# Editing a nanobody against a cupin domain

The target is the Mif2/CENP-C cupin domain-containing protein from *Amblyomma americanum*.

Target sequence: MGIMKLRPDCEKPLAVDYVHDMCFYVLDDGLMVSTVGDAWTLLEKGSVFRLLSGMPYSFKNVGTSTSKLFYVLMKPRT

Starting nanobody: QVQLVETGGGLVQTGGSLRLSCKASGRTSRINVVGWFRQAPGKERDFVAKINWVDGSTTYADSVKGRFTISRDNASNMVYLLMNNLKPEDTAVYYCAANQYENDLSDRYKFWDYWGQGTQVTVSS

Backbone model:
């Protein structure tokens, strides 16, 4: 498991994990996620969301302070 | 948006030293971590070292601890890998990589977003 930290105006550009599902805990406000084209969703502090293996995703920090995500990698069941 | 170019590779004898350089250009104000990976023929890219751009903290792979030193010059957007006491098993293409975020699992190449084209290091006996 791990922690991602994004400073204001920073991003994780489009990525795909073909091996693992990911489950994210949102630790701070200000983060947006995209999983479908250019559609961005603002993430609320304390929320949880899951990305399936093979789903493209990106994050950006649109807030004014460093924002963190906690996450785990999980193997999908065949 | 971030371009990385490696230089400093070459042929060196066992026990020798090289310093690799990585020049970052483009939207460099957002860089948060820079690292080095290497890929020997027939193998995956393996983590070598990383440096946090903000606080300067460093992390090394066990196979290079005590021999390699990663350093940075934020004013020139340069990252260096000083490689001492080189061994034939250090022979590989060395890649510079960067992210705009910190990630605890960044020892795996799949969690890195920006890559250089690589520079060859060959250590002869």
């Amino acid at each position: 498991m791990g922690i991602m930290k994004l400073r204001p105006d920073c991003e994780k550009p489009l990525a795909v994990d073909y091996v693992h599902d990911m489950c994210f805990y949102v630790l701070d406000d200000g983060l947006m996620v995209s999983t479908v084209g250019d559609a961005w969703t603002l993430l609320e502090k304390g929320s949880v969301f899951r990305l399936l293996s093979g789903m493209p995703y990106s994050f950006k920090n649109v807030g004014t302070s460093t924002s963190k995500l906690f996450y785990v990698l999980m193997k999908p069941r065949t | 948006q971030v371009q990385l170019v490696e230089t400093g590779g070459g042929l060196v004898q066992t026990g020798g030293s090289l310093r690799l350089s990585c020049k970052a250009s483009g939207r460099t104000s957002r860089i948060n971590v820079v690292g080095w990976f290497r890929q020997a023929p027939g193998k995956e890219r393996d983590f070598v070292a990383k440096i946090n751009w903000v606080d300067g903290s460093t992390t090394y792979a066990d196979s290079v601890k005590g021999r390699f030193t990663i350093s940075r010059d934020n004013a020139s957007n340069m990252v260096y890998l000083l490689m001492n006491n080189l061994k034939p098993e250090d022979t590989a293409v060395y890649y510079c990589a960067a992210n705009q975020y910190e990630n605890d699992l960044s020892d795996r190449y799949k969690f890195w977003d920006y890559w250089g084209q690589g520079t060859q290091v060959t250590v002869s006996s």

Everything here, structures and outcomes alike, is computed by a model that scores the interface; nothing has been measured. Residues are numbered sequentially along each chain.

## N to L at 103, K to Y at 110, Y to F at 114

The starting design is the first reference, and all three edits fall in its third loop, CDR3. N103 packs against the target's M4 and Y71 and hydrogen-bonds to Y71. K110 forms a salt bridge with the target's D17 and a hydrogen bond with H20, while Y114 rests on P13.

This variant is less likely to bind, by the model, so the reference stays. No clear pose emerges for the new side chains. One plausible reason is lost polarity: leucine at 103 cannot hydrogen-bond to Y71 through its side chain.

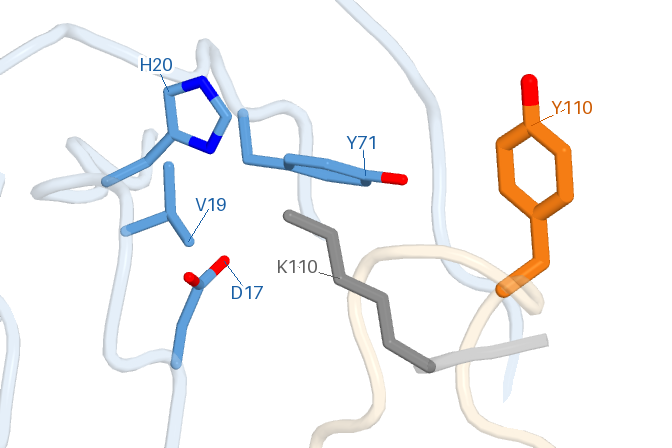
K to Y at position 110, laid onto the earlier design's pose, near target residues D17, V19, H20 and Y71; the old side chain is gray, the new one orange and the target blue. Throughout, dashed lines are the polar contacts of just the one model drawn; only those that persist from model to model count as bonds in the text.

## N to D at 103, D to L at 104, K to E at 110

Positions 103 and 110 come up again, with different replacements. Between them, D104 pairs with the target's I3 backbone to backbone, and its side chain also bonds to the I3 backbone and packs on G2 and I3.

Predicted affinity increases, and all three edits carry forward into a new reference. D103 keeps its hydrogen bond to Y71 and adds one to the backbone of I3. L104 holds the backbone pairing and packs on I3 and K5. E110 has no lasting contact, so the salt bridge to D17 is gone. Nearby, L105 now reaches G2 and I3. Leucine's greasy side chain probably suits I3 better than a charged aspartate does, though the three edits cannot be separated.

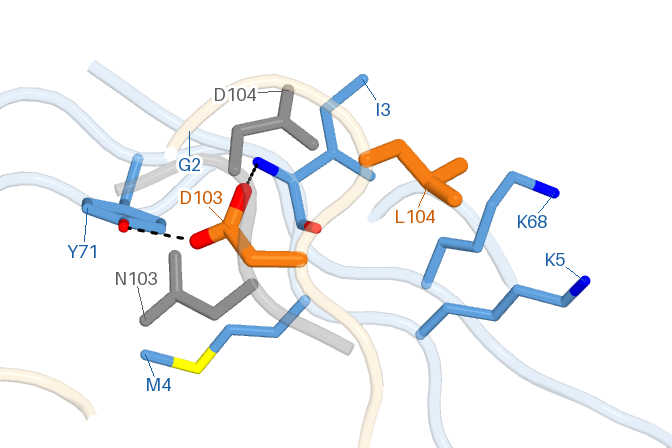
N to D at position 103 and D to L at position 104, beside target residues G2, I3, M4, K5, K68 and Y71.

## Q to R at 100, L to H at 105

Q100, in CDR3, packs on the target's E11 and hydrogen-bonds to its backbone. L105 sits against M1, G2 and I3 at the start of the target chain.

The variant is expected to hurt binding badly, and the reference is unchanged. The model offers no dependable pose, so the new contacts are unknown. Histidine is more polar than leucine, which may suit the greasy side chains of M1 and I3 poorly.

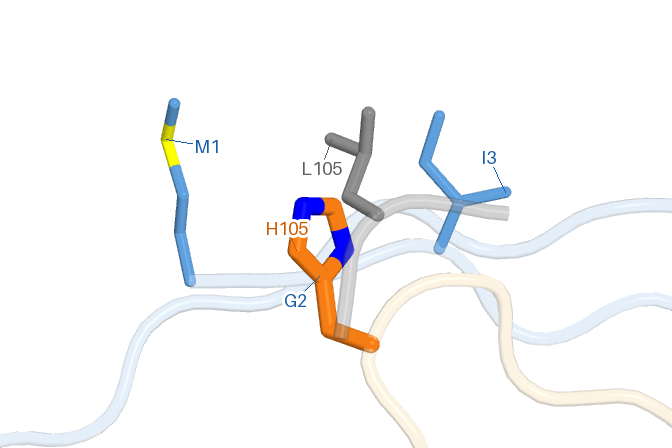
L to H at position 105, with target residues M1, G2 and I3.

## Q to H at 100, D to T at 103, F to L at 111

Here Q100 and D103 change together with F111, a CDR3 aromatic that packs on the target's M4, M22, Y71 and L73.

By the model, this one is less likely to bind, and the reference holds. H100 makes only glancing contact with C10, E11 and P13. T103 grazes I3, without the hydrogen bonds D103 had. L111 still packs on Y71 and L73 but no longer on M4 or M22. Elsewhere, E102 gains a salt bridge with K5, while R30 loses its own with D9. Leucine's smaller side chain may simply cover less of the greasy patch than phenylalanine's ring.

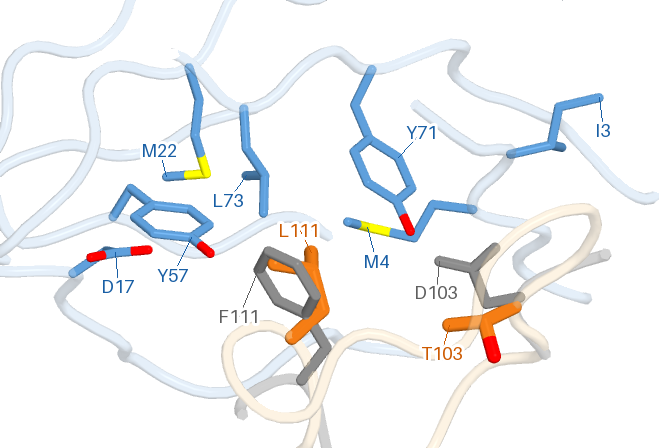
F to L at position 111 and D to T at position 103, among target residues I3, M4, D17, M22, Y57, Y71 and L73.

## Q to R at 100, F to D at 111

Arginine returns at position 100, facing the target's E11, and F111 now becomes an aspartate on the patch formed by M4, M22, Y71 and L73.

Predicted affinity decreases, and the reference is kept. R100 only grazes C10 and E11, despite a charge opposite to E11's. D111 has a hydrogen bond to Y71 in place of its predecessor's packing. New salt bridges, E102 with K5 and R108 with D17, do not rescue the prediction. A charged side chain is likely a poor match for a surface rich in methionine and leucine.

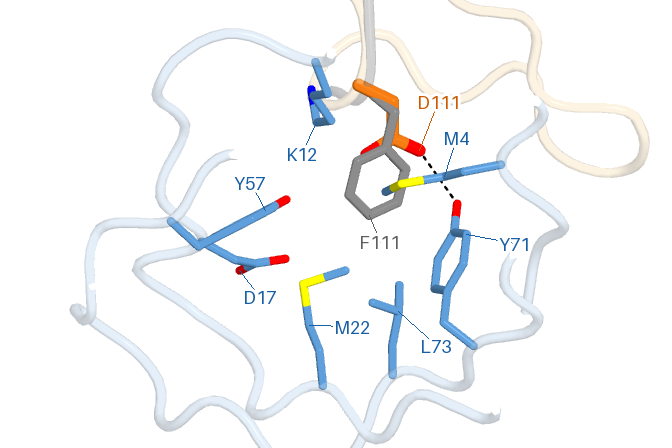
F to D at position 111, with target residues M4, K12, D17, M22, Y57, Y71 and L73.

## L to N at 105, F to V at 111

Both edits replace greasy CDR3 residues: L105, on the target's M1, G2 and I3, and F111, on M4, M22, Y71 and L73.

Binding is predicted to weaken, leaving the reference in place. The new pose is too uncertain to read contacts from. Asparagine is polar and valine is small, so both probably give up greasy contact; which matters more cannot be told.

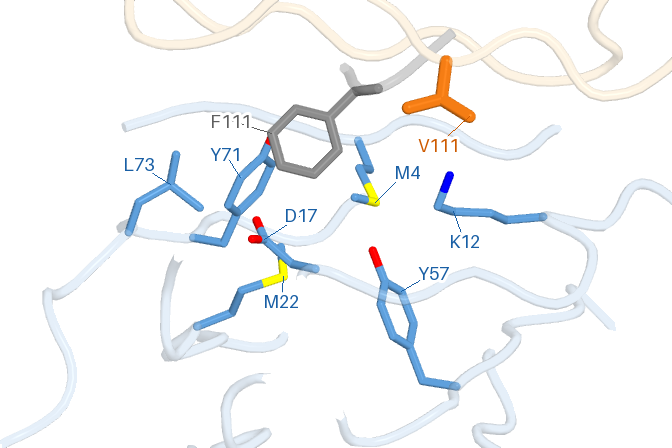
F to V at position 111, with target residues M4, K12, D17, M22, Y57, Y71 and L73.

## V to G at 54, Y to G at 101, L to F at 105

V54, in the second loop, CDR2, packs on the target's R7. Y101, in CDR3, packs on M4, L6 and K12 and hydrogen-bonds to K12. L105 becomes a larger, aromatic residue.

The variant is much less likely to bind, by the model, and the reference stands. Its contacts cannot be assigned with confidence. Glycine has no side chain to pack with, so the edit at 101 likely empties a well-used spot, although its partners may contribute.

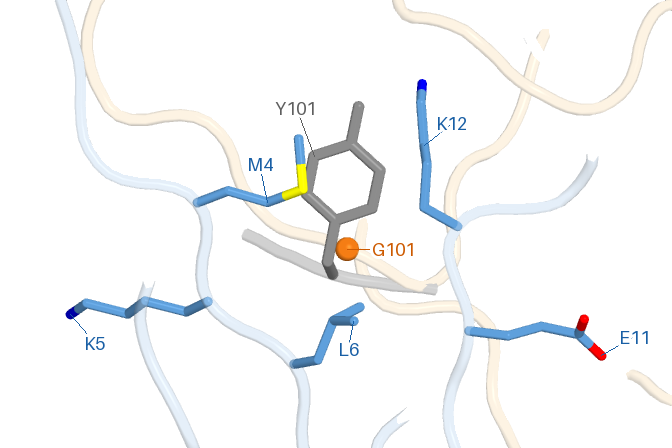
Y to G at position 101, with target residues M4, K5, L6, E11 and K12.

## R to P at 30, R to Y at 108, D to L at 113

R30, in the first loop, CDR1, forms a salt bridge with the target's D9 and a hydrogen bond to its backbone. R108 packs on L73. D113 forms a salt bridge with K12 and also packs on K12 and P13.

These edits are expected to hurt strongly; none is kept. With no reliable pose, the reason has to come from chemistry: neither proline nor leucine carries a charge, so the salt bridges to D9 and K12 cannot form.

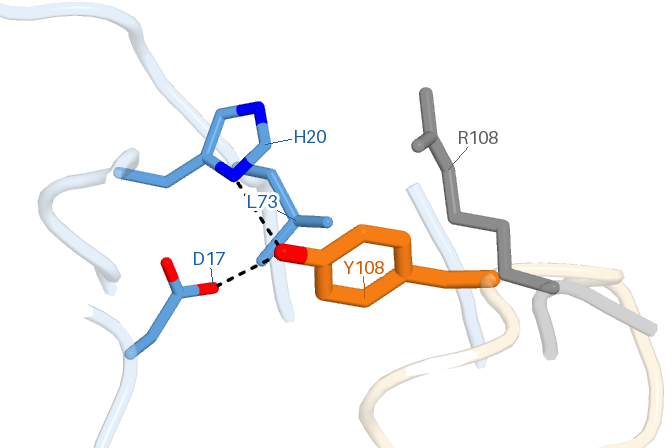
R to Y at position 108, with target residues D17, H20 and L73.

## R to P at 30, L to A at 104, D to I at 113

Proline is back at position 30, and position 113 again takes a greasy residue, now isoleucine. L104, which packs on the target's I3 and K5, shrinks to alanine.

Predicted affinity drops sharply, and the reference remains. Once more the pose is unclear. Loss of charge at 30 and 113 is again a reasonable suspect, but the smaller side chain at 104 could share the blame.

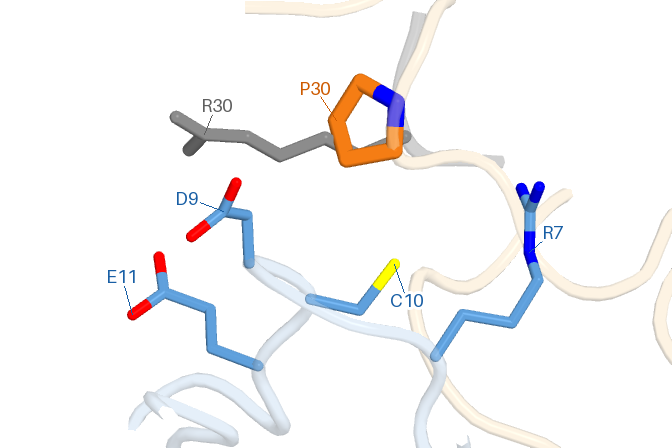
R to P at position 30, with target residues R7, D9, C10 and E11.

## W to L at 53, V to F at 54

These neighbors lie in CDR2. W53 has no lasting contact with the target, while V54 packs on R7.

The variant is more likely to bind, by the model, and becomes the reference with both edits. L53 still has no steady contact, and F54 stays on R7. N32 also comes to pack on R7, and F111 gains a backbone hydrogen bond to K12; I31 loses its bond to R7, and D103 its packing on G2. Phenylalanine may offer R7 a broader surface than valine, but the contacts explain the gain only in part.

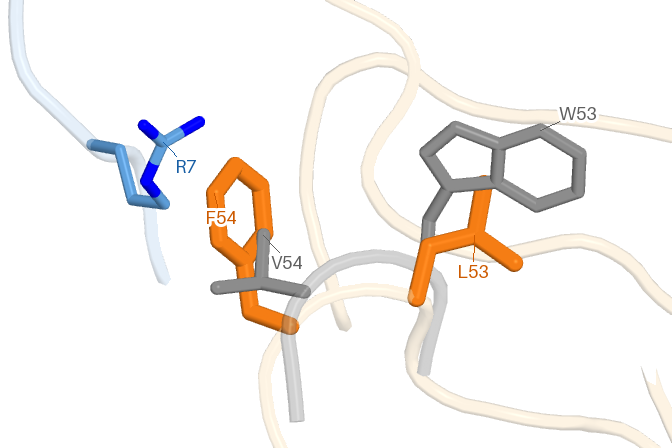
V to F at position 54 and W to L at position 53, with target residue R7.

## N to W at 32, S to D at 106

N32, in CDR1, packs on the target's R7. S106, in CDR3, has only slight contact with M1, G2 and Y71.

The model expects far weaker binding, and the reference does not move. No trustworthy pose shows where the new side chains go. Tryptophan is much bulkier than asparagine and may crowd the area around R7, though the aspartate at 106 could matter too.

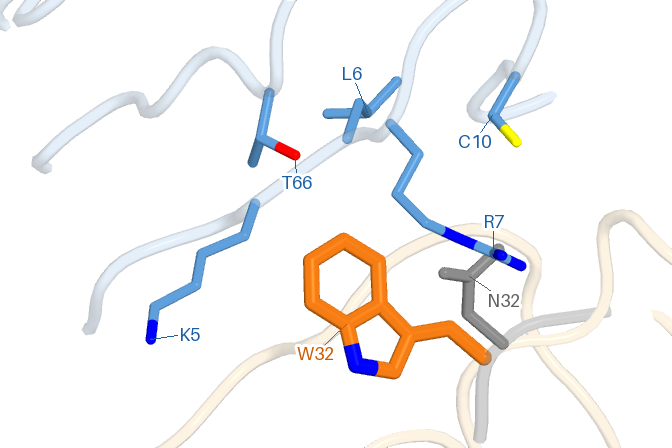
N to W at position 32, with target residues K5, L6, R7, C10 and T66.

## E to Q at 102, L to V at 105

E102 pairs backbone to backbone with the target's K5. The second edit trims L105, on M1, G2 and I3, to a smaller greasy residue.

This variant is much less likely to bind, by the model, so both edits are dropped. The pose is unresolved. Glutamine removes a negative charge close to K5, which may cost some attraction even though the reference shows no salt bridge there. Valine's smaller size is an equally open explanation.

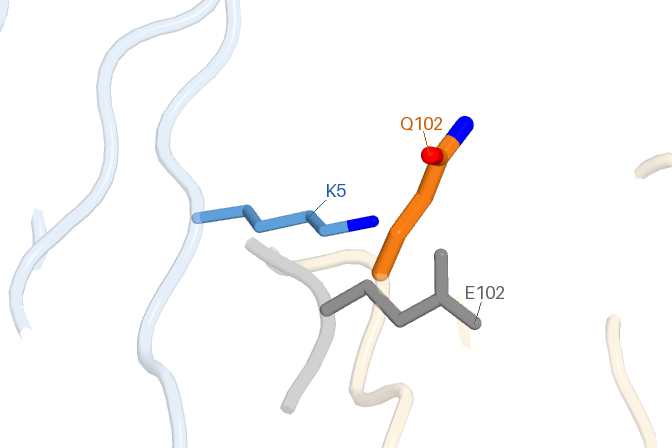
E to Q at position 102, with target residue K5.

## V to T at 33, D to E at 55, Y to F at 101

V33, in CDR1, and D55, in CDR2, have no steady contact with the target. Y101 packs on M4, L6 and K12 and hydrogen-bonds to K12.

Together the edits are expected to help, and all three enter the new reference. T33 remains without contact. E55 forms a salt bridge with K5, and F101 keeps all of the packing while losing the hydrogen bond. R30 adds packing on C10; N32 no longer packs on R7. Glutamate's longer side chain probably lets its charge reach K5 where aspartate's does not.

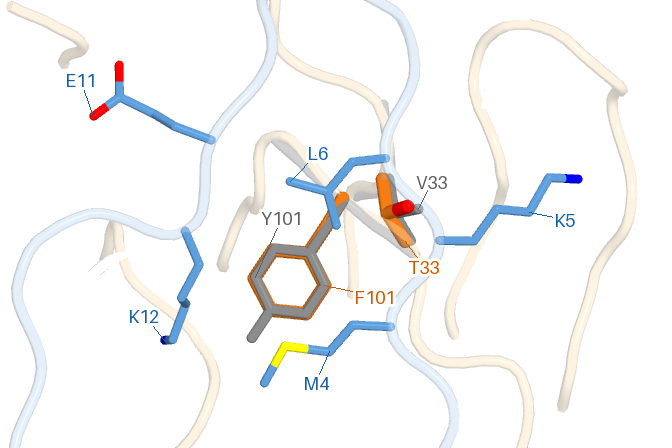
Y to F at position 101 and V to T at position 33, with target residues M4, K5, L6, E11 and K12.

## R to N at 30, S to L at 106, Y to V at 114

R30 holds the target's D9 by charge and hydrogen bond and packs on D9 and C10. S106 and Y114 each make slight contact, the first with M1, G2 and Y71, the second with P13.

Predicted affinity falls a long way, and the reference survives. N30 merely grazes C10, L106 and V114 have no lasting contact, and F111 loses its backbone bond to K12. Asparagine is uncharged, so it cannot replace the salt bridge to D9, the clearest loss here.

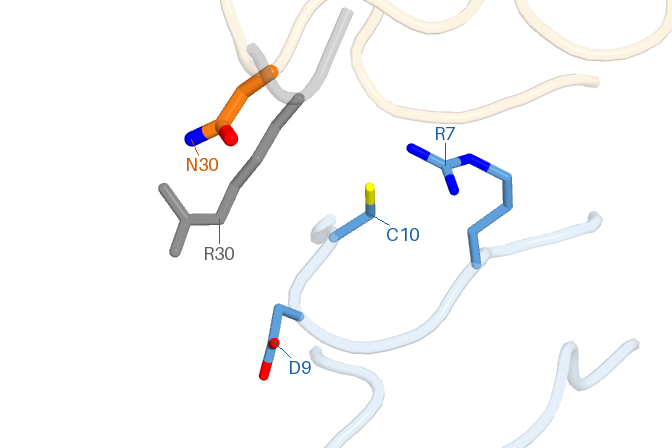
R to N at position 30, with target residues R7, D9 and C10.

## E to D at 55, F to Y at 101, D to N at 103

All three edits restore residues of the starting design. In the reference, E55 has its salt bridge with the target's K5, F101 packs on M4, L6 and K12, and D103 hydrogen-bonds to Y71 and the I3 backbone.

The result is a large predicted loss, so the edits are not kept. D55 touches nothing steadily. Y101 recovers its hydrogen bond to K12 with the same packing, and N103 keeps Y71 but loses the I3 backbone. E102 does gain a salt bridge with K5. The shorter reach of aspartate at 55 may contribute, but no single edit can be held responsible.

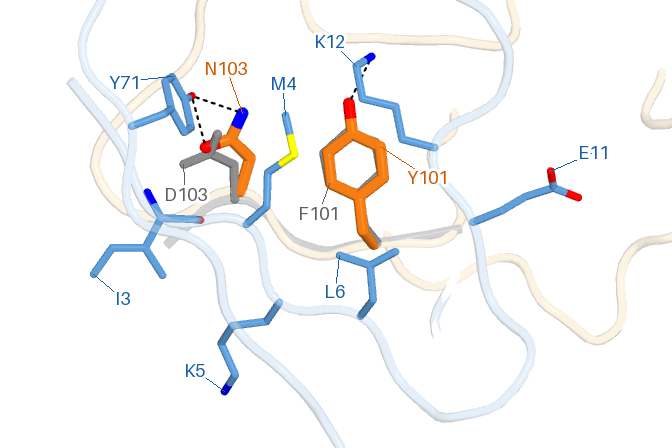
F to Y at position 101 and D to N at position 103, with target residues I3, M4, K5, L6, E11, K12 and Y71.

## E to T at 55, L to R at 105

Position 55 now takes threonine in place of the glutamate paired with the target's K5, and L105, on M1, G2 and I3, becomes arginine.

The variant is far less likely to bind, by the model, and the reference is retained. T55 has no steady contact. R105 packs on M1, Y71 and L73, leaving G2 and I3. Other contacts go as well: N32 with R7, D103 with the I3 backbone, and L104 with K5. Threonine has no charge to offer K5, and arginine's charge may sit badly among greasy neighbors.

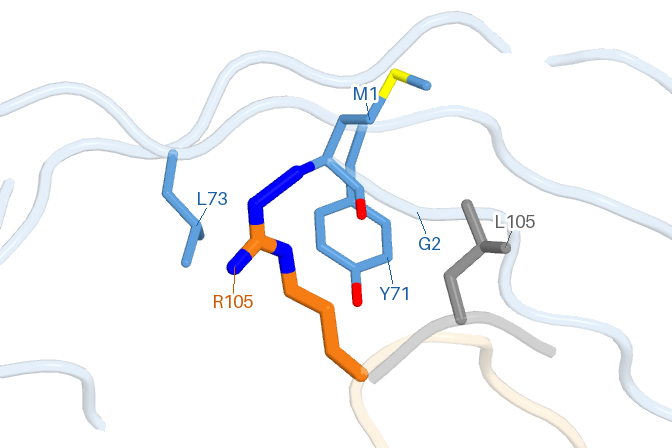
L to R at position 105, with the old binder laid onto the new pose and target residues M1, G2, Y71 and L73.

## The final design

The overall best is the variant with T33, E55 and F101, built on the earlier edits L53, F54, D103, L104 and E110. It is far more likely to bind than the starting design, by the model.

Final nanobody: QVQLVETGGGLVQTGGSLRLSCKASGRTSRINTVGWFRQAPGKERDFVAKINLFEGSTTYADSVKGRFTISRDNASNMVYLLMNNLKPEDTAVYYCAANQFEDLLSDRYEFWDYWGQGTQVTVSS

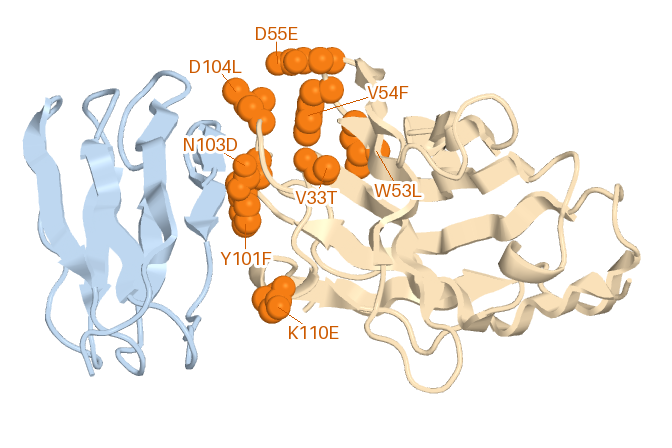
The whole final complex, with the target pale blue, the binder pale orange and the side chains that differ from the start shown as orange spheres.

## What this target wants from a binder

The predictions favor a greasy CDR3 surface framed by well-placed charges. Every variant changes several residues at once, so these lessons describe patterns, not proven single effects.

On the greasy side, position 105 favors leucine, against the target's M1, G2 and I3: histidine, asparagine, phenylalanine, valine and arginine all appear in losing variants. Position 111 favors phenylalanine, over M4, M22 and Y71; leucine, valine and aspartate do not hold up. At 101, an aromatic ring packs on M4, L6 and K12. Phenylalanine is in the best design, and glycine is one to avoid. Leucine at 104 and phenylalanine at 54 arrive with predicted gains, facing I3 and K5, and R7.

Among the charges, arginine at 30 answers D9, and variants with proline or asparagine there fare much worse. Aspartate at 113 answers K12, and greasy replacements accompany large losses. Glutamate at 55 reaches K5, while aspartate and threonine there do not. Aspartate at 103 can bond to both Y71 and the I3 backbone. Glutamine at 100 is best left alone, since arginine and histidine both come with losses.

Some positions stay uncertain. The gains that arrive with L53, T33 and E110 are not explained by their own contacts, as none touches the target steadily. The advice, then, is to keep the greasy contacts filled, keep each charge opposite its partner, and test the unclear positions one edit at a time.